Researcher: The target is a bacterial enoyl-(acyl carrier protein) reductase.

Target sequence: MPDYAAAKGAIQAYTYSLAIQLAKRGIRVNGVAPGPIRTPLIVSSFRGEKLARFGHDTLLGRAGEPAEVAPAYVYLASRDARYVTGQFLHINGGSHIGG

Starting minibinder: MPYFFEFIEGDNIMLIAPESPEQVKLLKEAVKNMPPEDEIIKRFKEAVENFDPEDFSNLPVSVVALQ

A model of the two together, with the target as the first chain:
Amino acid sequence: MPDYAAAKGAIQAYTYSLAIQLAKRGIRVNGVAPGPIRTPLIVSSFRGEKLARFGHDTLLGRAGEPAEVAPAYVYLASRDARYVTGQFLHINGGSHIGG
Amino acid sequence: MPYFFEFIEGDNIMLIAPESPEQVKLLKEAVKNMPPEDEIIKRFKEAVENFDPEDFSNLPVSVVALQ
């Protein structure tokens, strides 16, 4: 189903398109793409060695914690990010490199 | 008064930060004009239409609940 893969990329494309449309009105539009994060769902769904290995193939060699993603969200919503729009912040321990 | 609208689809989170009731109105107008070309856009348009900036949703709670 090629539309499902395109649909997941579509959120990023909508972020960029809306940022362009809304910039003149002073509205910033950004996004966050987390990598492997040890959420309650992950902790309850994975067991033993699989849980211990979760996130180990990232450049930082571990999964992130929810508290390590939250600051990006707060920053993008804050006035400290007033020069930031149309950007997708990857908080992922280096599992994806680049823009 | 800070206004935050968030939309979560899969692992990705879109964050829109209007800074006034007028900007919320402008956001809703811009999104209303988007063509409803797929289910994600339809859900996004509905979420924006129902966005109430007087609702006290907390941004850190939403991020902690990443799925």

Modeller: All structures and binding effects here are computed predictions, not measurements.

Researcher: What does F4L/Q23D do? Binder Phe4 rests on target Ala77, while binder Gln23 hydrogen-bonds to the target's Arg25 backbone and touches its Ile27.

Modeller: It is predicted to diminish binding sharply, leaving no reliable placement. Aspartate is shorter and lacks glutamine's hydrogen-bond donor, a plausible cause, though F4L may contribute.

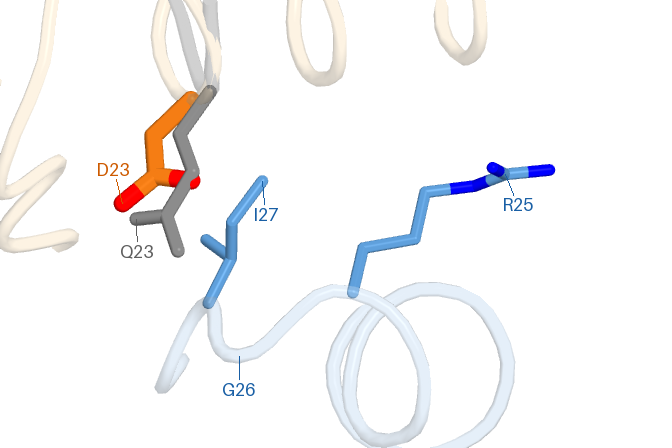
Q23D, overlaid on the earlier pose near target Arg25, Gly26 and Ile27, with the old side chain gray, the new orange and target residues blue. Dashes in these pictures mark polar contacts in a single prediction; the description keeps to bonds found in a majority of the models.

Researcher: And I13V/A17T? These binder strand residues pair backbones with target Val32 and Arg28 respectively, and the isoleucine also contacts target Tyr73.

Modeller: Predicted affinity increases, making this the incumbent, the design that subsequent swaps build on. Those contacts persist, and binder Thr17 reaches target Ala77. That packing and threonine's preference for strands may help, although neither swap is tested alone.

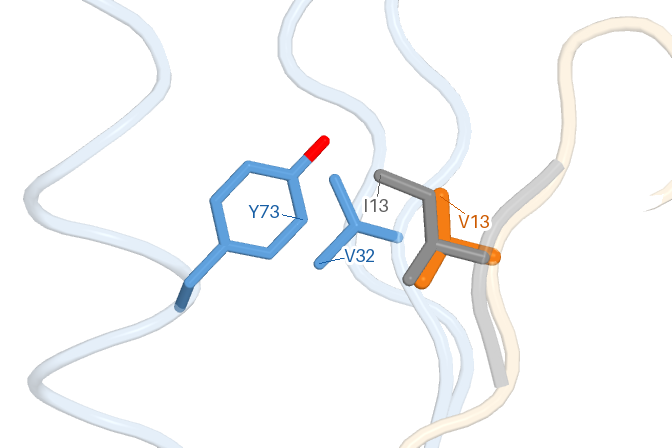
I13V beside target Val32 and Tyr73.

Researcher: What about E19Y/L66A? Binder Glu19, in a loop, forms a salt bridge with target Arg79; Leu66, in the binder's third strand, grazes target Thr39, Pro40 and Pro66.

Modeller: The mutant is predicted to destabilize the complex greatly. The tyrosine only brushes target Gly26, the alanine skims target Pro34, and binder Phe4 leaves target Ala77. Losing the charge pair is a likely cost.

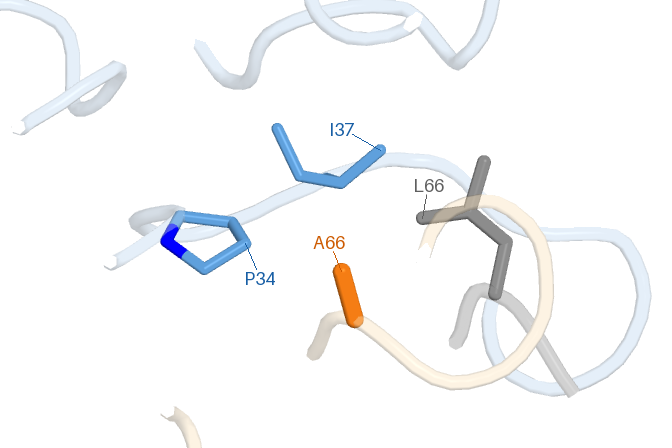
L66A near target Pro34 and Ile37, with the old binder overlaid on the new pose.

Researcher: How does E19Y/A30Y fare? It changes the same glutamate plus Ala30, on the binder's first helix, which lightly touches target Gln21 and Leu22.

Modeller: Predicted affinity decreases steeply, and no dependable bound arrangement emerges. Tyrosine cannot replace the charge at position 19, and a ring at 30 may crowd the helix.

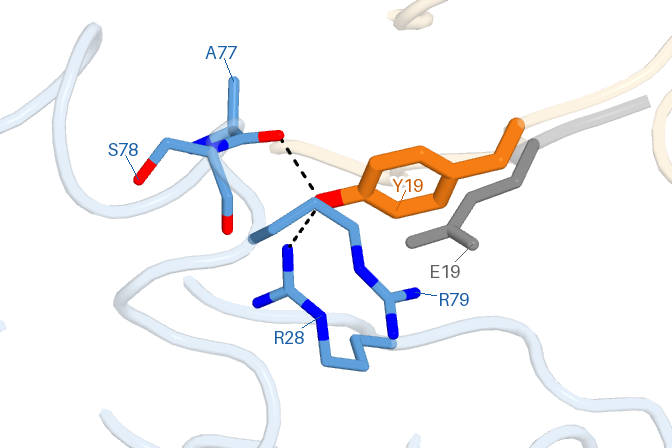
E19Y with target Arg28, Ala77, Ser78 and Arg79.

Researcher: Consider F7Y/D11E/E19Q/L66I. Besides binder Glu19 and Leu66, it changes binder Phe7, grazing target Ile11, and binder Asp11, grazing target Val32 and Pro34.

Modeller: Together they are predicted to diminish binding severely, and the binder's position becomes uncertain. Four swaps obscure the cause, but even the similarly sized glutamine cannot form the salt bridge.

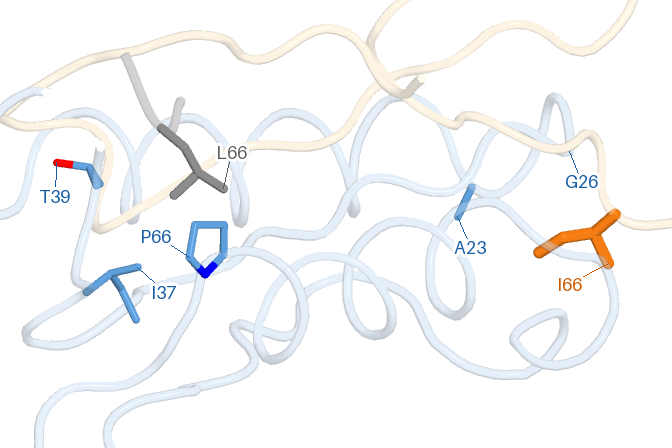
L66I, overlaid on the earlier pose, with target residues including Ile37, Thr39 and Pro66.

Researcher: What happens with I16V/Q67N? Binder Ile16 lies against target Val29, while the binder's terminal Gln67 has no steady partner.

Modeller: Predicted affinity decreases, so the incumbent stays. Valine still meets target Val29 and asparagine brushes target Thr39, Pro40 and Leu41, but binder Ser62 loses target Tyr73. These contacts do not clearly explain the decline.

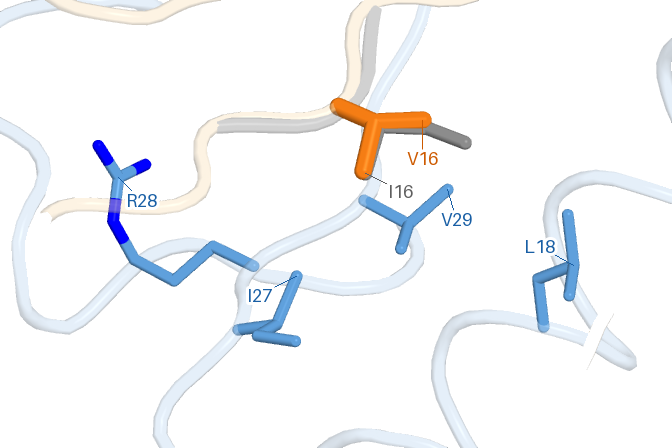
I16V among target Leu18, Ile27, Arg28 and Val29.

Researcher: And E9Y/T17I? Glu9, on the binder's first strand, contacts target Ile11; binder Thr17 pairs with target Arg28 and touches target Ala77.

Modeller: This pair is predicted to destabilize the complex. Isoleucine keeps threonine's contacts and tyrosine adds target Ala7, but binder Asn12 and Met14 both lose target Ile11. Perhaps the ring displaces its neighbours from that hydrophobic patch.

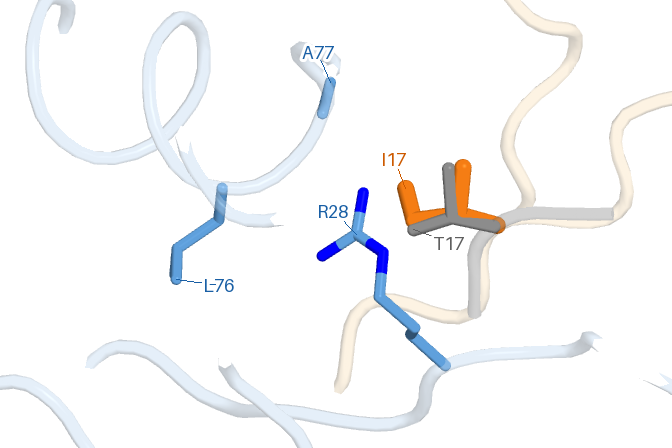
T17I beside target Arg28, Leu76 and Ala77.

Researcher: What about P18L/I40M? Pro18, on the binder's second strand, just reaches target Ile27; Ile40, on the binder's second helix, leans on target Tyr14.

Modeller: The mutant is predicted to boost binding and becomes the incumbent. Leucine settles against target Ile27, while methionine spans target Ala10, Ile11 and Tyr14. Either could help: leucine suits a strand better than proline, and flexible methionine can follow a helix's nonpolar face.

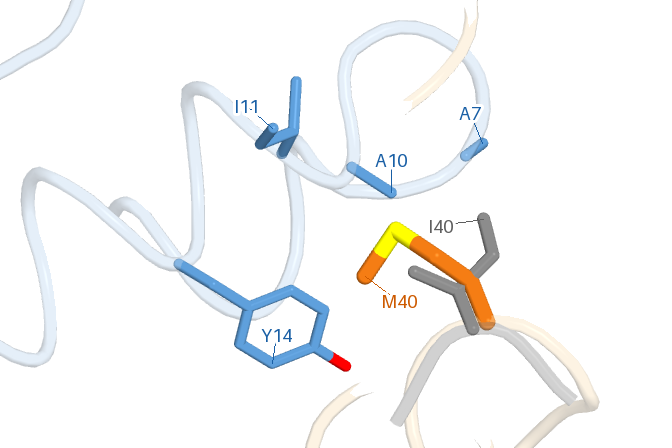
I40M with target Ala7, Ala10, Ile11 and Tyr14.

Researcher: Take L15N/Q23L/L27V/L66V. Binder Leu15 pairs backbones with target Asn30 and contacts target Leu76 and Ala77. Binder Gln23 bonds to the target backbone at Arg25 and Gly26, binder Leu27 grazes target Leu22 and Ile27, and binder Leu66 now meets target Pro34.

Modeller: Predicted affinity decreases greatly, with no trustworthy pose. Asparagine puts a polar group on a hydrophobic patch, and leucine at 23 cannot make side-chain hydrogen bonds. Both are plausible causes, neither isolated.

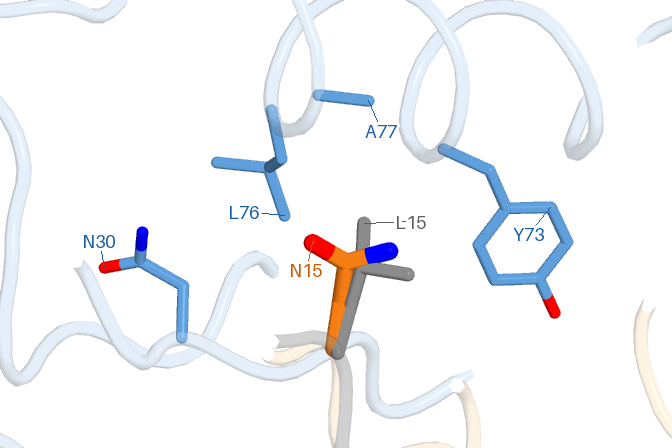
L15N with target Asn30, Tyr73, Leu76 and Ala77.

Researcher: How about F4I/I41Q? Binder Phe4 now lacks a steady contact, and Ile41, on the binder's second helix, touches target Tyr14.

Modeller: These swaps are predicted to stabilize the complex, and both carry forward. Isoleucine reaches target Ala77, and glutamine keeps target Tyr14. That ring gains binder Phe44 but loses binder Met14, while binder Met34 gains target Leu18. The benefit may come from this wider repacking.

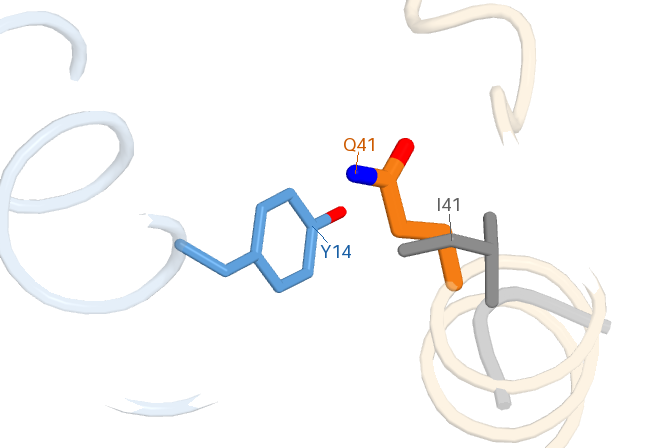
I41Q beside target Tyr14.

Researcher: What of F7L/N12A/L26D/L66I? Binder Phe7 skims target Ile11, and binder Asn12 contacts target Ile11, Ala33 and Phe88. Binder Leu26 lies against target Arg25, and binder Leu66 now brushes target Tyr73.

Modeller: Predicted affinity increases, giving a new incumbent. Binder Asp26 keeps the packing and adds a salt bridge to target Arg25. Binder Leu7 and Met14 gain target Tyr14, while binder Ala12 makes only light contacts and Ile66 no steady ones. Binder Leu15 gains target Ala77, and binder Thr17 trades its backbone bond with target Arg28 for a hydrogen bond to Ala77's backbone. The charge pair is an appealing explanation, but the swaps share the credit.

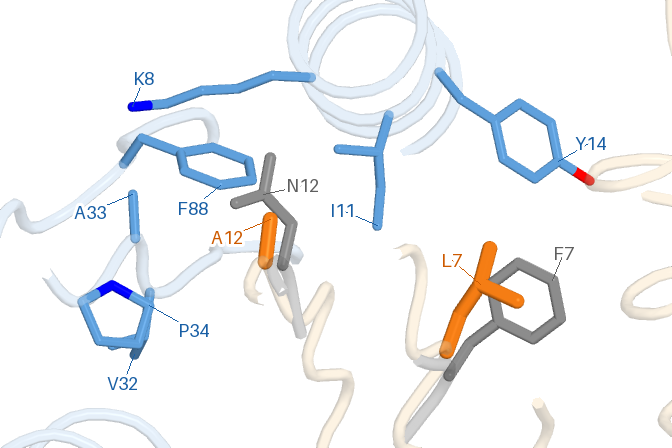
N12A and F7L with target residues including Ile11, Tyr14, Ala33 and Phe88.

Researcher: And D11L/I16T/Q23E/E29A? Binder Asp11 grazes target Val32 and Pro34, and binder Ile16 sits on target Val29. Binder Gln23 bonds to the backbone of target Arg25, a residue binder Glu29 lightly touches.

Modeller: The combination is predicted to diminish binding drastically, and the binder cannot be placed with confidence. Glutamate lacks the amide donor and threonine offers less hydrophobic surface, either of which might matter.

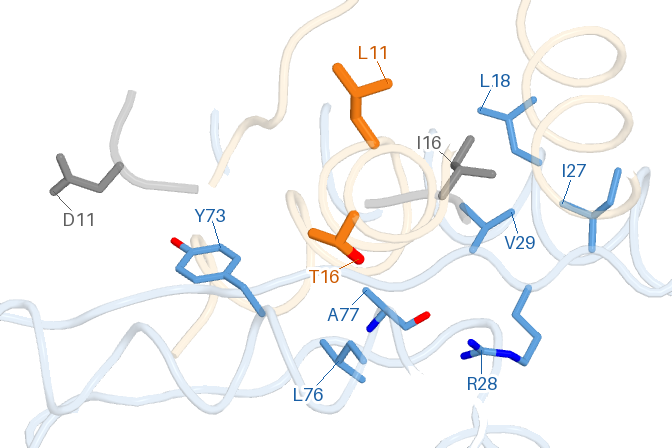
I16T and D11L, overlaid on the earlier pose, with target residues including Ile27, Val29 and Tyr73.

Researcher: What does I16V/A30V do? Binder Ile16 contacts target Val29, and binder Ala30 now rests on target Leu22.

Modeller: Predicted affinity is essentially unchanged, so the incumbent stays. Binder Val16 keeps its partner and binder Val30 spreads across target Gln21, Leu22 and Arg25, but binder Leu15 loses target Leu76 and Ala77. Gains and losses may cancel.

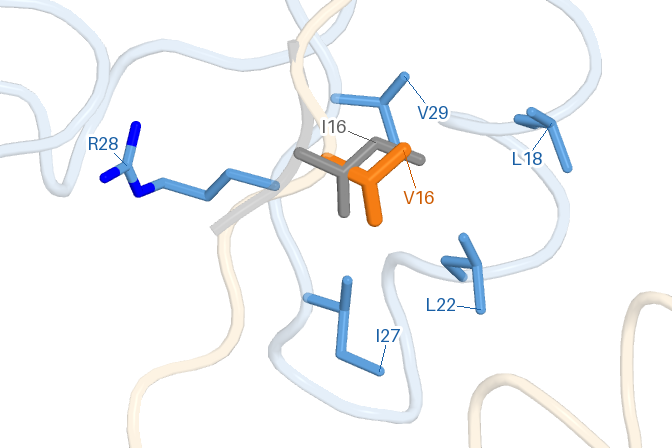
I16V with target residues including Leu18, Leu22 and Val29.

Researcher: How does A12M/E29P fare? Binder Ala12 lightly touches target Ile11, Val32, Pro34 and Phe88; binder Glu29 skims target Arg25.

Modeller: It is predicted to destabilize the complex strongly, even though methionine contacts target Lys8, Ile11, Gln12, Ala33 and Phe88. Binder Leu15 loses its packing on target Ala77, and binder Thr17 its hydrogen bond there. Methionine may push the strand out of position, or proline may disrupt the first helix.

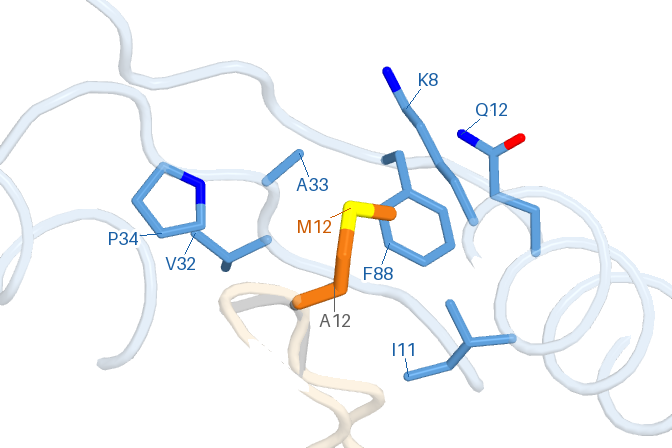
A12M among target residues including Lys8, Ile11, Gln12 and Phe88.

Researcher: And L27F/A30P, both in that helix? Binder Leu27 grazes target Leu22 and Ile27, and binder Ala30 sits against target Leu22.

Modeller: Predicted affinity decreases sharply. Phenylalanine meets target Leu22, but proline only brushes target Arg25, and binder Leu7 and Met14 lose target Tyr14. Lacking a backbone amide hydrogen, proline plausibly distorts the helix, though the larger ring could also interfere.

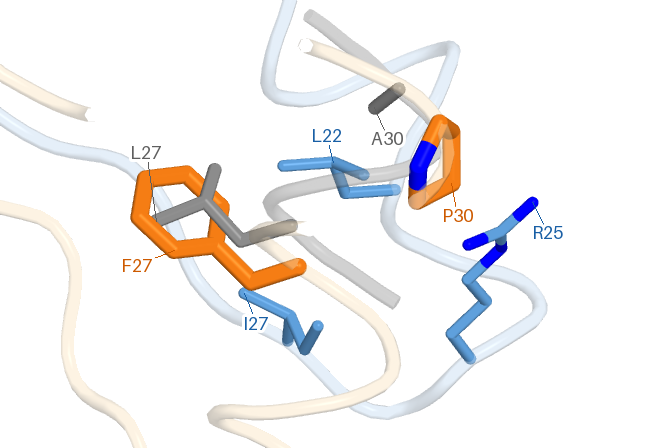
L27F and A30P near target Leu22, Arg25 and Ile27.

Researcher: What about I4W/A12L? Binder Ile4 now only grazes target Ala77, and binder Ala12 has its light contacts around target Ile11 and Phe88.

Modeller: This mutant is predicted to diminish binding greatly. Tryptophan lies on target Ala77 and leucine on target Lys8, Ile11 and Ala33, yet binder Leu7 loses target Tyr14 and binder Leu15 loses target Ala77. Added bulk at either site may displace existing packing.

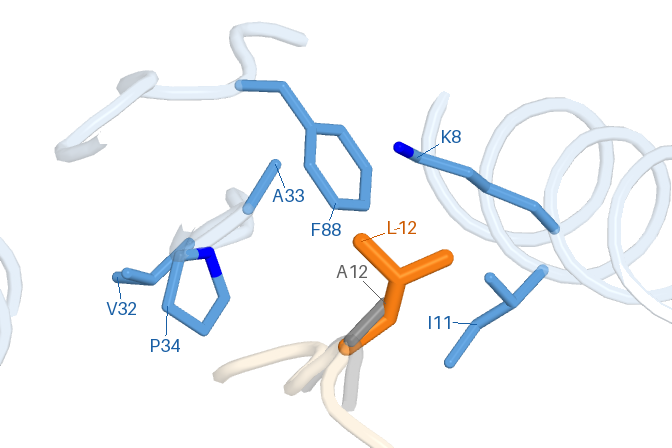
A12L among target residues including Lys8, Ile11, Ala33 and Phe88.

Researcher: Which design is best overall?

Modeller: The incumbent carrying F4I/F7L/N12A/I13V/A17T/P18L/L26D/I40M/I41Q/L66I. Its predicted affinity is far above the starting design's, and its interface is modelled with confidence.

Final sequence: MPYIFELIEGDAVMLITLESPEQVKDLKEAVKNMPPEDEMQKRFKEAVENFDPEDFSNLPVSVVAIQ

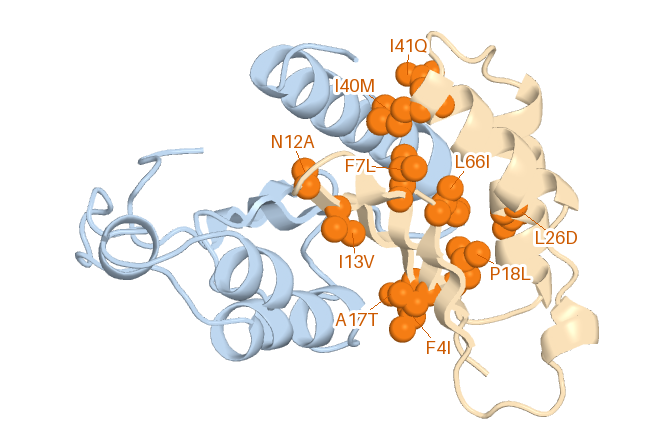
The whole final complex, with the target pale blue, the binder pale orange and side chains that differ from the start as orange spheres.

Researcher: What does this target want from a binder?

Modeller: The predictions favor a strand that pairs with the target's own, with binder Val13 and Leu15 bonding to the backbones of target Val32 and Asn30. Hydrophobic side chains at binder positions 13 to 16 and 18 cover target Ile11, Ile27, Val29, Tyr73 and Leu76, while binder Thr17 hydrogen-bonds to target Ala77. Binder Leu7, Met14, Met40, Gln41 and Phe44 give target Tyr14 a mostly nonpolar surround.

They also favor an amide at binder position 23 and an acid at 26, both engaging target Arg25. Binder Glu19 seems worth keeping, since every mutant replacing it has much lower predicted affinity, although its salt bridge is not among the final design's main contacts. They disfavor bulk at binder position 12, polar residues at 15 and 16, and proline within the first helix. Because the swaps come in groups, each of these preferences remains an inference.